Side-chain swaps in a nanobody against a serine/threonine-protein phosphatase

The target is a eukaryotic serine/threonine-protein phosphatase, with this sequence: MAPLDLDKYVEIARLCKYLPENDLKRLCDYVCDLLLEESNVQPVSTPVTVCGDIHGQFYDLCELFRTGGQVPDTNYIFMGDFVDRGYYSLETFTYLLALKAKWPDRITLLRGNHESRQITQVYGFYDECQTKYGNANAWRYCTKVFDMLTVAALIDEQILCVHGGLSPDIKTLDQIRTIERNQEIPHKGAFCDLVWSDPEDVDTWAISPRGAGWLFGAKVTNEVKLRTKFALALFCLDSHFPSLAVAGLISIQNII

The starting nanobody, numbered sequentially along its chain: EVQLVESGGGTVQPGGSLRLSCEVSGTDFHMDSHGWDRQAPGKQRELVATILIFGDTEYADSVKGRFAISRDKDKNTVYLEMNNLKPEDTAVYYCDVNERDRRSIRFKKSWGQGTQVTVSS

Predicted structure:
């Protein structure tokens, strides 16, 4: 079997082009193997740049790299929500996968609530794959990758990054580490909460108006910080601003 | 800016049917929950139906089995099918959206201007 030409994949993706279907399958399988070795709480060292929602905004991703630096020169955490809403979700995700494949130690991909079968069937990515390839195979290859994406990152053992927020079922980082992530995101429970919860001006916990995850308040955040001694970083709070894809770019040089 | 435009109201005899429509813009339609409220003269506004992001629906007891909420993701449109209408269903019906307010980082419910439904003998 011929080895993957990762340089070629990065160059194709950089031009906002999607790969031939078989090449996408091979890239997805390769990245799945890489992600198998990552933990549910992936350790990351500073300096690192943390990026929020992209939602298929390919040219905003390119601008993010111009502003924040190119992979591998800059170390990145992407906080999920790579697909849906935007016109170029396939090209955007392919570019991130190619970069991950080529420089696995310089890019960390977290799972957002949009990296799921149910959400992508409703919110654009499935239809995009059908239109561009004429079948659902590309979508199936990508959803296998979604299931392998890590749930959280821990920067310098001090800052916990998670797409959505906290869960009443999670008191310790070890409870995140024991989640079986290789599945569709459930509609309830701890895994669901980590990608669907929202912070809110409430005392502790409240039922989420979305019907997924929880609302959590400052007392919950403070309790977790005291119990774990880690700060919490939530960078996807404003997923309702689709035209502001680079708004979540935060460079973290050191933690003193 | 959030805009909700209701249509489909009117006058109907008891036992009749109506279908309300609501076009939603200025929000992230597919990530929000949607619903219908109603307000009869001299009464408080009440929640009638809700559809959550995964498609689960909830109804007020007074309309359960007679009303059905649905939506069309391609048209950013929410529907309320009302069957076997009764005089007590007479009200102004408001479409609602419960969205994540980016400025206050909290959920905010917004309503349209409403559409009148009158059920009369």
């Amino acid at each position: 079997m011929a080895p993957l030409d990762l340089d070629k994949y990065v160059e194709i993706a950089r031009l906002c082009k999607y790969l031939p279907e078989n090449d996408l399958k091979r890239l997805c399988d390769y990245v799945c193997d890489l992600l198998l070795e990552e933990s549910n709480v992936q350790p990351v060292s500073t300096p690192v740049t943390v990026c929020g929602d992209i939602h298929g905004q390919f040219y905003d991703l390119c601008e993010l790299f111009r502003t924040g630096g190119q992979v591998p020169d800059t170390n990145y955490i992407f906080m999920g929500d790579f697909v849906d809403r935007g016109y170029y979700s396939l090209e955007t995700f392919t570019y991130l996968l190619a970069l991950k494949a080529k420089w696995p130690d310089r890019i960390t991909l977290l799972r957002g609530n949009h990296e799921s079968r149910q959400i992508t069937q409703v919110y654009g990515f499935y239809d995009e794959c059908q239109t561009k390839y004429g079948n659902a195979n590309a979508w199936r290859y990508c959803t296998k990758v979604f299931d392998m994406l890590t749930v959280a990152a821990l920067i310098d053992e001090q800052i916990l990054c998670v797409h959505g927020g906290l869960s009443p079922d999670i008191k310790t980082l070890d409870q995140i580490r024991t989640i079986e992530r290789n599945q569709e995101i459930p509609h309830k429970g701890a895994f669901c909460d980590l990608v669907w919860s929202d912070p809110e001006d409430v005392d502790t916990w409240a039922i989420s108006p979305r019907g997924a995850g929880w609302l959590f308040g400052a007392k919950v955040t403070n309790e977790v910080k005291l119990r774990t001694k880690f700060a919490l970083a939530l960078f996807c709070l404003d997923s309702h601003f689709p035209s502001l894809a680079v708004a979540g770019l935060i460079s973290i040089q050191n933690i003193i | 800016e959030v805009q909700l435009v209701e249509s489909g109201g009117g006058t109907v005899q008891p036992g009749g049917s109506l279908r309300l429509s609501c076009e939603v813009s200025g929000t992230d339609f597919h990530m929000d929950s949607h619903g219908w409220d109603r307000q009869a003269p001299g009464k408080q506004r009440e929640l009638v139906a809700t559809i959550l992001i995964f498609g689960d629906t909830e109804y007020a007891d007074s309309v359960k089995g007679r009303f059905a909420i649905s939506r069309d993701k391609d048209k950013n449109t929410v529907y309320l099918e009302m069957n076997n209408l009764k005089p007590e269903d007479t009200a102004v019906y408001y479409c609602d959206v419960n969205e994540r307010d980016r400025r206050s980082i909290r959920f905010k419910k917004s309503w349209g201007q409403g559409t009148q439904v009158t059920v009369s003998s």

All structures and binding effects described here are computed predictions, not laboratory measurements.

Q: With the starting nanobody as the reference, what does L52→Y in CDR2 do?

A: Predicted affinity increases. The leucine rests against R210 and G211 in a target loop, and the tyrosine keeps those contacts while extending to target P209. Its broad ring probably covers more of the loop. This candidate becomes the reference.

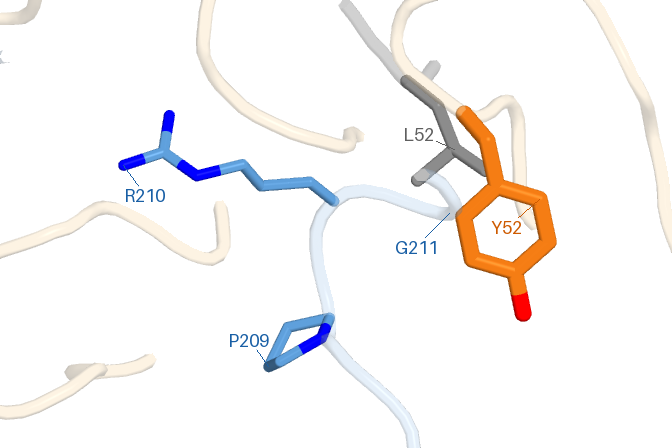
L52→Y beside target P209, R210 and G211, with the old side chain in gray, the new one in orange and target residues in blue. The close-ups each come from a single predicted structure, whose polar contacts are dashed; a bond that most other predictions lack is treated as absent in the text.

Q: What happens with M31→S in CDR1 and R102→V in CDR3?

A: The candidate is predicted to bind worse, so the reference stays. M31 nestles among target H114, I119, Y123 and W196. Serine gives up that packing, though it hydrogen-bonds to target R85, and binder D28 loses its hold on target Y123. V102 lies against target S239, which the arginine only grazed. Emptying the methionine's largely nonpolar site is a plausible cost, but the swaps are not separated.

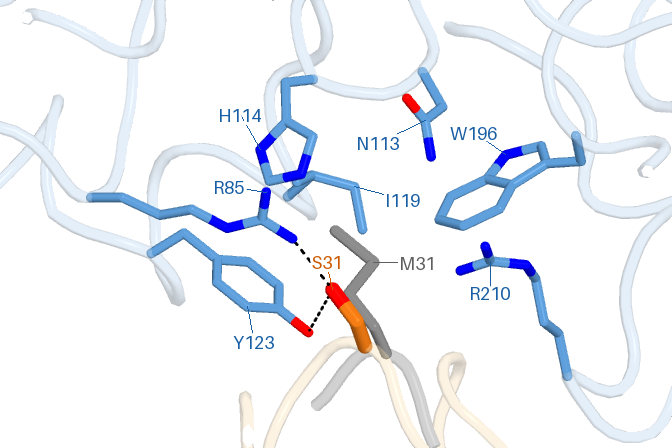
M31→S with target R85, H114, I119, Y123 and W196.

Q: How does a candidate fare with D28→W and M31→L in CDR1, D56→E in CDR2 and F107→R in CDR3?

A: It is far less likely to bind, by the model, and is dropped. No reliable placement on the target emerges, so the new contacts cannot be read. In the reference, D28 forms a salt bridge with target R85, M31 sits by target W196, and F107 lies across target D198, P209, R210 and L215, while D56 has no lasting contact. Disturbing several anchors at once may be too much.

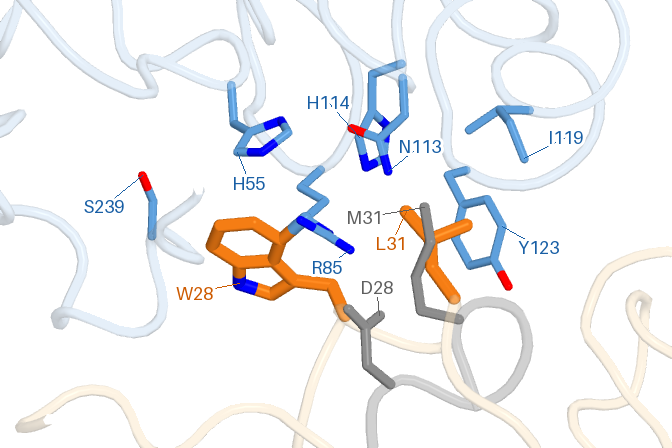
M31→L and D28→W with target R85, H114, I119 and Y123.

Q: What about T27→S in CDR1 with R100→F in CDR3?

A: The pair is expected to reduce affinity and is not kept. Neither residue at position 27 engages the target consistently. R100 forms salt bridges with target D198 and E200 and a hydrogen bond to the backbone of target P199, although it also sits near the positive target R210. Phenylalanine merely leans on D198. A side chain with no polar group may be a poor match for this acidic loop.

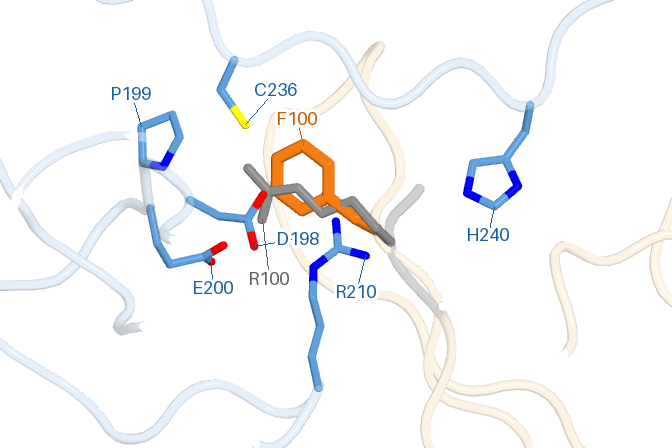
R100→F with target D198, P199, E200 and R210.

Q: What follows from R102→Y and I105→L, both in CDR3?

A: This candidate is predicted to bind better and becomes the reference. Where R102 only skimmed the surface, tyrosine settles against target D238, H240 and F241, and binder D28 gains a hydrogen bond to that same H240. Position 105 brushes target P199 and E200 with either residue. A ring among the target's rings is the likelier explanation, though neither swap is tried alone.

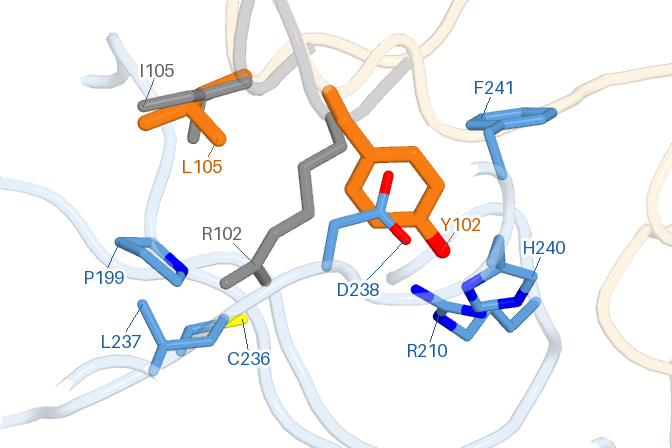
R102→Y and I105→L with target P199, D238, H240 and F241.

Q: What is the effect of H30→F in CDR1, I53→L in CDR2, and E99→D and K108→R in CDR3?

A: Predicted affinity increases, and all four swaps carry into the new reference. F30 retains the histidine's contacts with target V122 and Y123 and adds target I119, a nonpolar helical patch that should suit phenylalanine. L53 stays against target W196 and R210 and preserves the backbone-to-backbone hydrogen bond with R210, but leaves target A212. Positions 99 and 108 make no lasting contact before or after. Some hydrogen bonding is lost from the binder's backbone at 30 and 31, and Y102 slips off target D238. No single swap can claim the gain.

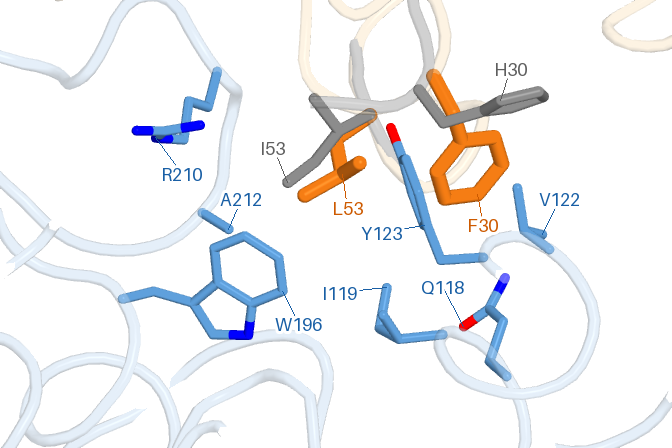
I53→L and H30→F with target I119, V122, Y123, W196 and R210.

Q: How do N98→H and F107→H in CDR3 compare with the reference?

A: Together they are expected to reduce affinity sharply, and both are discarded. Position 98 touches target P209 either way. H107 gains hydrogen bonds to target D198 and, through its backbone, to target E200, but loses the phenylalanine's packing against D198 and target R210. Binder R100 also loses its salt bridge to E200. The new polar contacts may be poor compensation for a larger nonpolar ring.

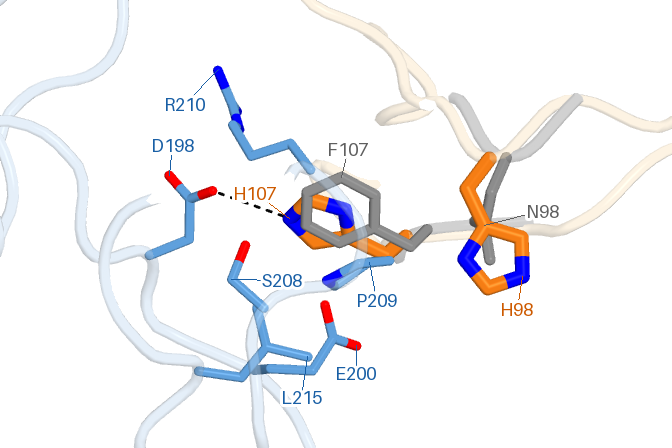
F107→H and N98→H with target D198, E200, P209, R210 and L215.

Q: What does S33→Y in CDR1 do on its own?

A: Predicted affinity decreases steeply, so serine stays. Its small hydroxyl side chain hydrogen-bonds to the backbone of target P209. Tyrosine lies against the proline without making that bond, and binder N98 loses its own contact there. The site seems to need a short polar group, with little room for a ring.

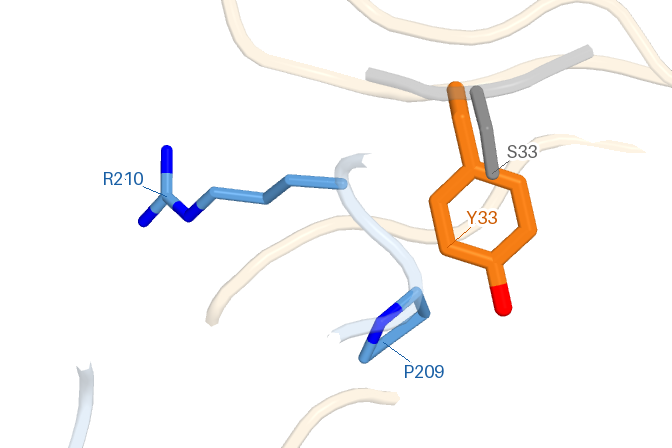
S33→Y beside target P209 and R210.

Q: What happens with L53→W in CDR2 and R100→Y in CDR3?

A: The candidate is predicted to bind much worse and is set aside. W53 keeps target W196 and reaches target Q118, I119 and A212, but loses both the packing and the backbone hydrogen bond with target R210. Its neighbours suffer too: binder Y52 leaves target P209 and R210, and binder F54 leaves Q118. Y100 holds the hydrogen bond to target P199 without the arginine's salt bridges. The bulky tryptophan may be shifting CDR2 out of position.

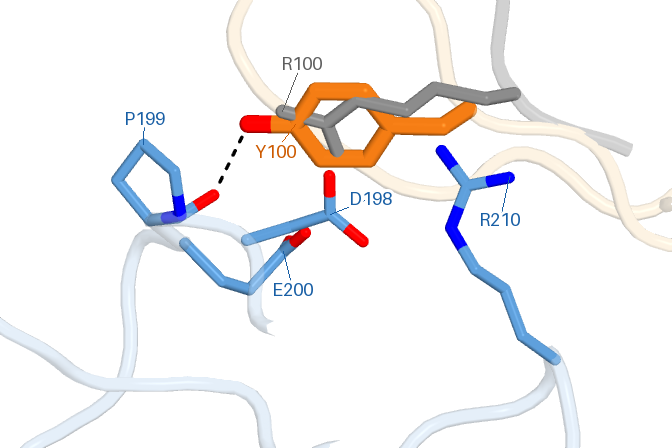
R100→Y with target D198, P199, E200 and R210.

Q: And when R100→Y is paired with Y52→K in CDR2?

A: Predicted affinity is about the same, and the reference is retained. K52 lies along target R210 and G211 but misses P209. Y100 rests against target D198 and P199 and again hydrogen-bonds to the P199 backbone. Binder M31, K73 and F107 pick up contacts, though F107 leaves D198. The salt bridges at 100 are thus dispensable in this setting, perhaps because tyrosine keeps the bond that phenylalanine could not. This also points to W53 as the main problem in the previous candidate.

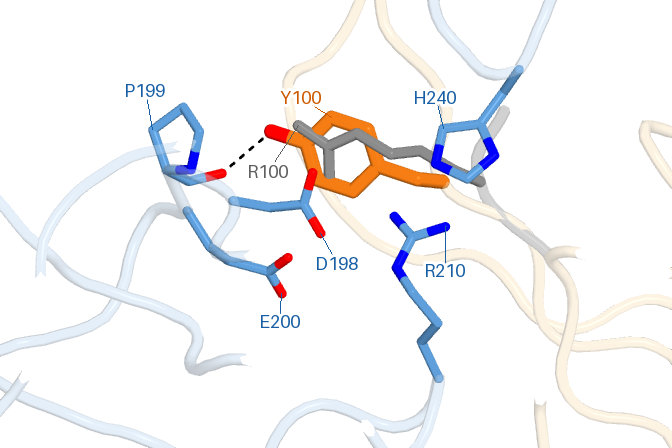
R100→Y with target D198, P199, E200, R210 and H240.

Q: What does N98→H in CDR3 do by itself?

A: It leaves predicted affinity essentially unchanged and is not adopted. Histidine touches target P209 as asparagine does, while binder Y52 loses P209 and binder R100 loses its salt bridge to target E200. Since those losses are tolerated, the earlier steep decline probably comes from F107→H, alone or in combination with this swap.

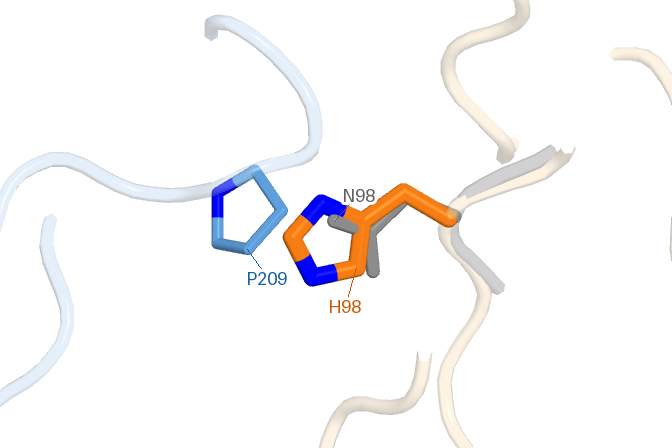
N98→H beside target P209.

Q: How does the design respond to L53→G in CDR2 with R106→K in CDR3?

A: It is less likely to bind, by the model, so the reference stands. Glycine keeps the backbone hydrogen bond with target R210 but has no side chain to lay against that residue or target W196. K106 still touches target E200 but loses the arginine's salt bridge to target D201. Binder F54 gains target I119, while the hold of binder D28 and M31 on target Y123 loosens.

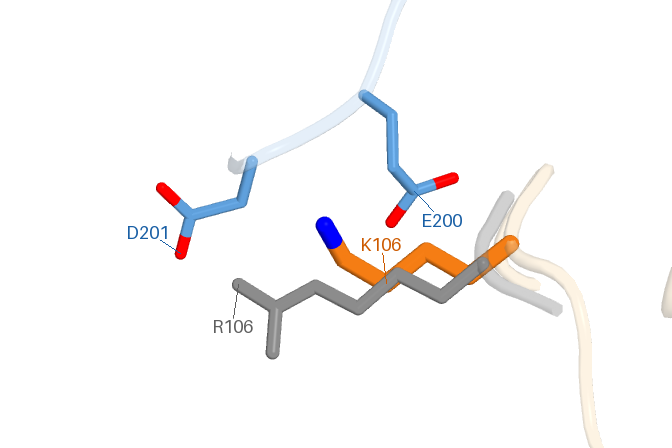
R106→K beside target E200 and D201.

Q: What if R106→K is the only swap?

A: The candidate is predicted to bind about as well as the reference, which stays in place. The salt bridge to target D201 disappears again, at no evident net cost, and the contact with target E200 remains. This suggests that the previous decline owes more to removing the leucine side chain at 53.

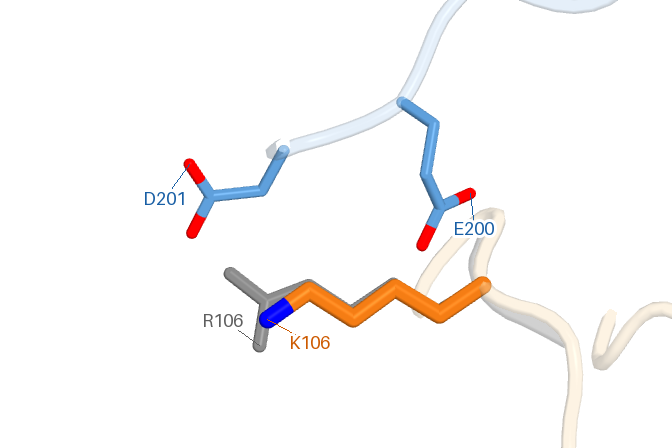
R106→K alone, with target E200 and D201.

Q: What comes of Y52→D in CDR2 and L105→H in CDR3?

A: Predicted affinity decreases greatly, and neither swap is kept. Aspartate only grazes target R210 and G211, forming no salt bridge despite the nearby arginine, and binder F54 loses target Q118. Position 105 remains at the fringe of target P199 and E200. Leucine, tyrosine and lysine all offer this loop more nonpolar surface at 52, so the short, charged aspartate is the likelier cause.

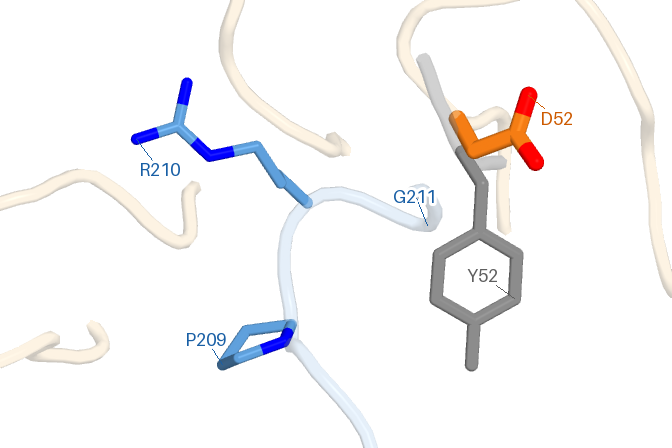
Y52→D with target P209, R210 and G211.

Q: How does D28→L in CDR1 fare alone?

A: It is expected to reduce affinity, so aspartate remains. Leucine touches target R85, Y123 and H240 and makes a backbone hydrogen bond to Y123, but it cannot form the salt bridge with R85. Binder M31 also loses target I119. Here the complementary charge appears to be worth more than extra nonpolar contact.

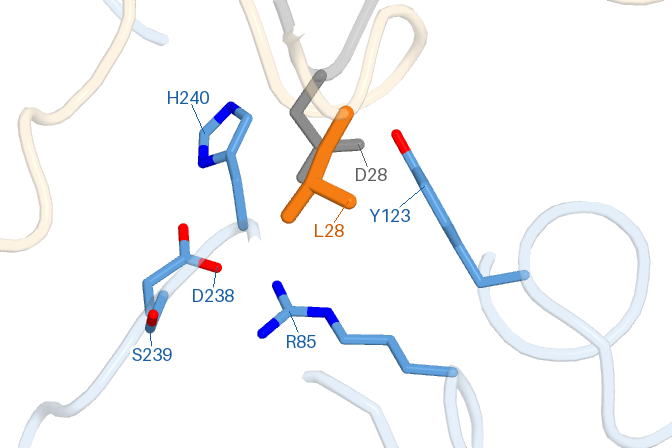
D28→L with target R85, Y123 and H240.

Q: What is the result of F30→V in CDR1 with N98→V in CDR3?

A: This candidate is predicted to bind worse and is not carried forward. V30 keeps target V122 and Y123, adding a backbone hydrogen bond to the latter, but falls short of target I119. V98 still touches target P209, while binder Y52 loses it. Reduced coverage of the helix may explain the decline, though the valine at 98 could contribute.

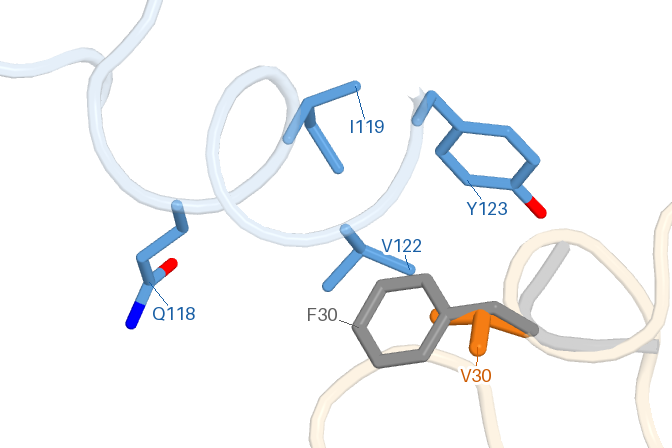
F30→V with target Q118, I119, V122 and Y123.

The best design overall carries H30→F, L52→Y, I53→L, E99→D, R102→Y, I105→L and K108→R. It is predicted to bind far better than the starting nanobody, with moderate confidence in the modelled interface.

Its sequence: EVQLVESGGGTVQPGGSLRLSCEVSGTDFFMDSHGWDRQAPGKQRELVATIYLFGDTEYADSVKGRFAISRDKDKNTVYLEMNNLKPEDTAVYYCDVNDRDYRSLRFRKSWGQGTQVTVSS

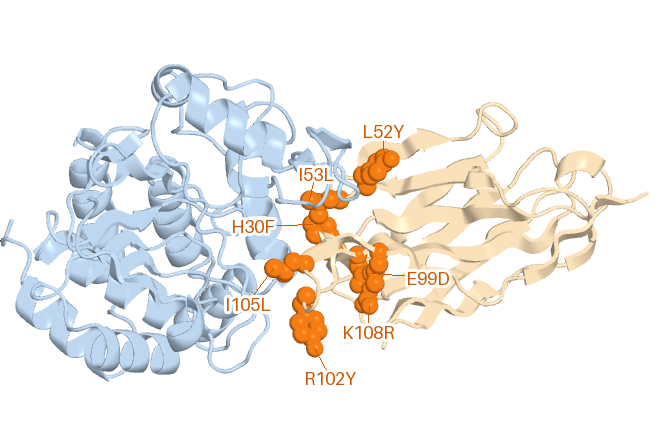
The final complex, with the target in pale blue, the binder in pale orange and side chains that differ from the start as orange spheres.

Against this target, the predictions favor nonpolar cover for the surface around target I119, V122, Y123 and W196, supplied by binder F30, M31 and a mid-sized aliphatic residue at 53, with F54 alongside. On the target loop from P209 to G211, they favor tyrosine at binder position 52, phenylalanine at 107 and a backbone hydrogen bond from 53. Tyrosine at 102 appears to suit target H240.

The clearest polar preferences are an acidic residue at binder position 28, facing target R85, and a small hydrogen-bonding side chain at 33, facing the backbone of target P209. The target's acidic loop from D198 to D201 seems more forgiving, accepting lysine at binder position 106 and, in one pairing, tyrosine at 100.

The predictions disfavor a bulky ring at 33 and leucine at 28. With less certainty, because these swaps come in groups, they also argue against tryptophan or glycine at 53, aspartate at 52, phenylalanine at 100, small residues at 30 or 31, and polar replacements for F107.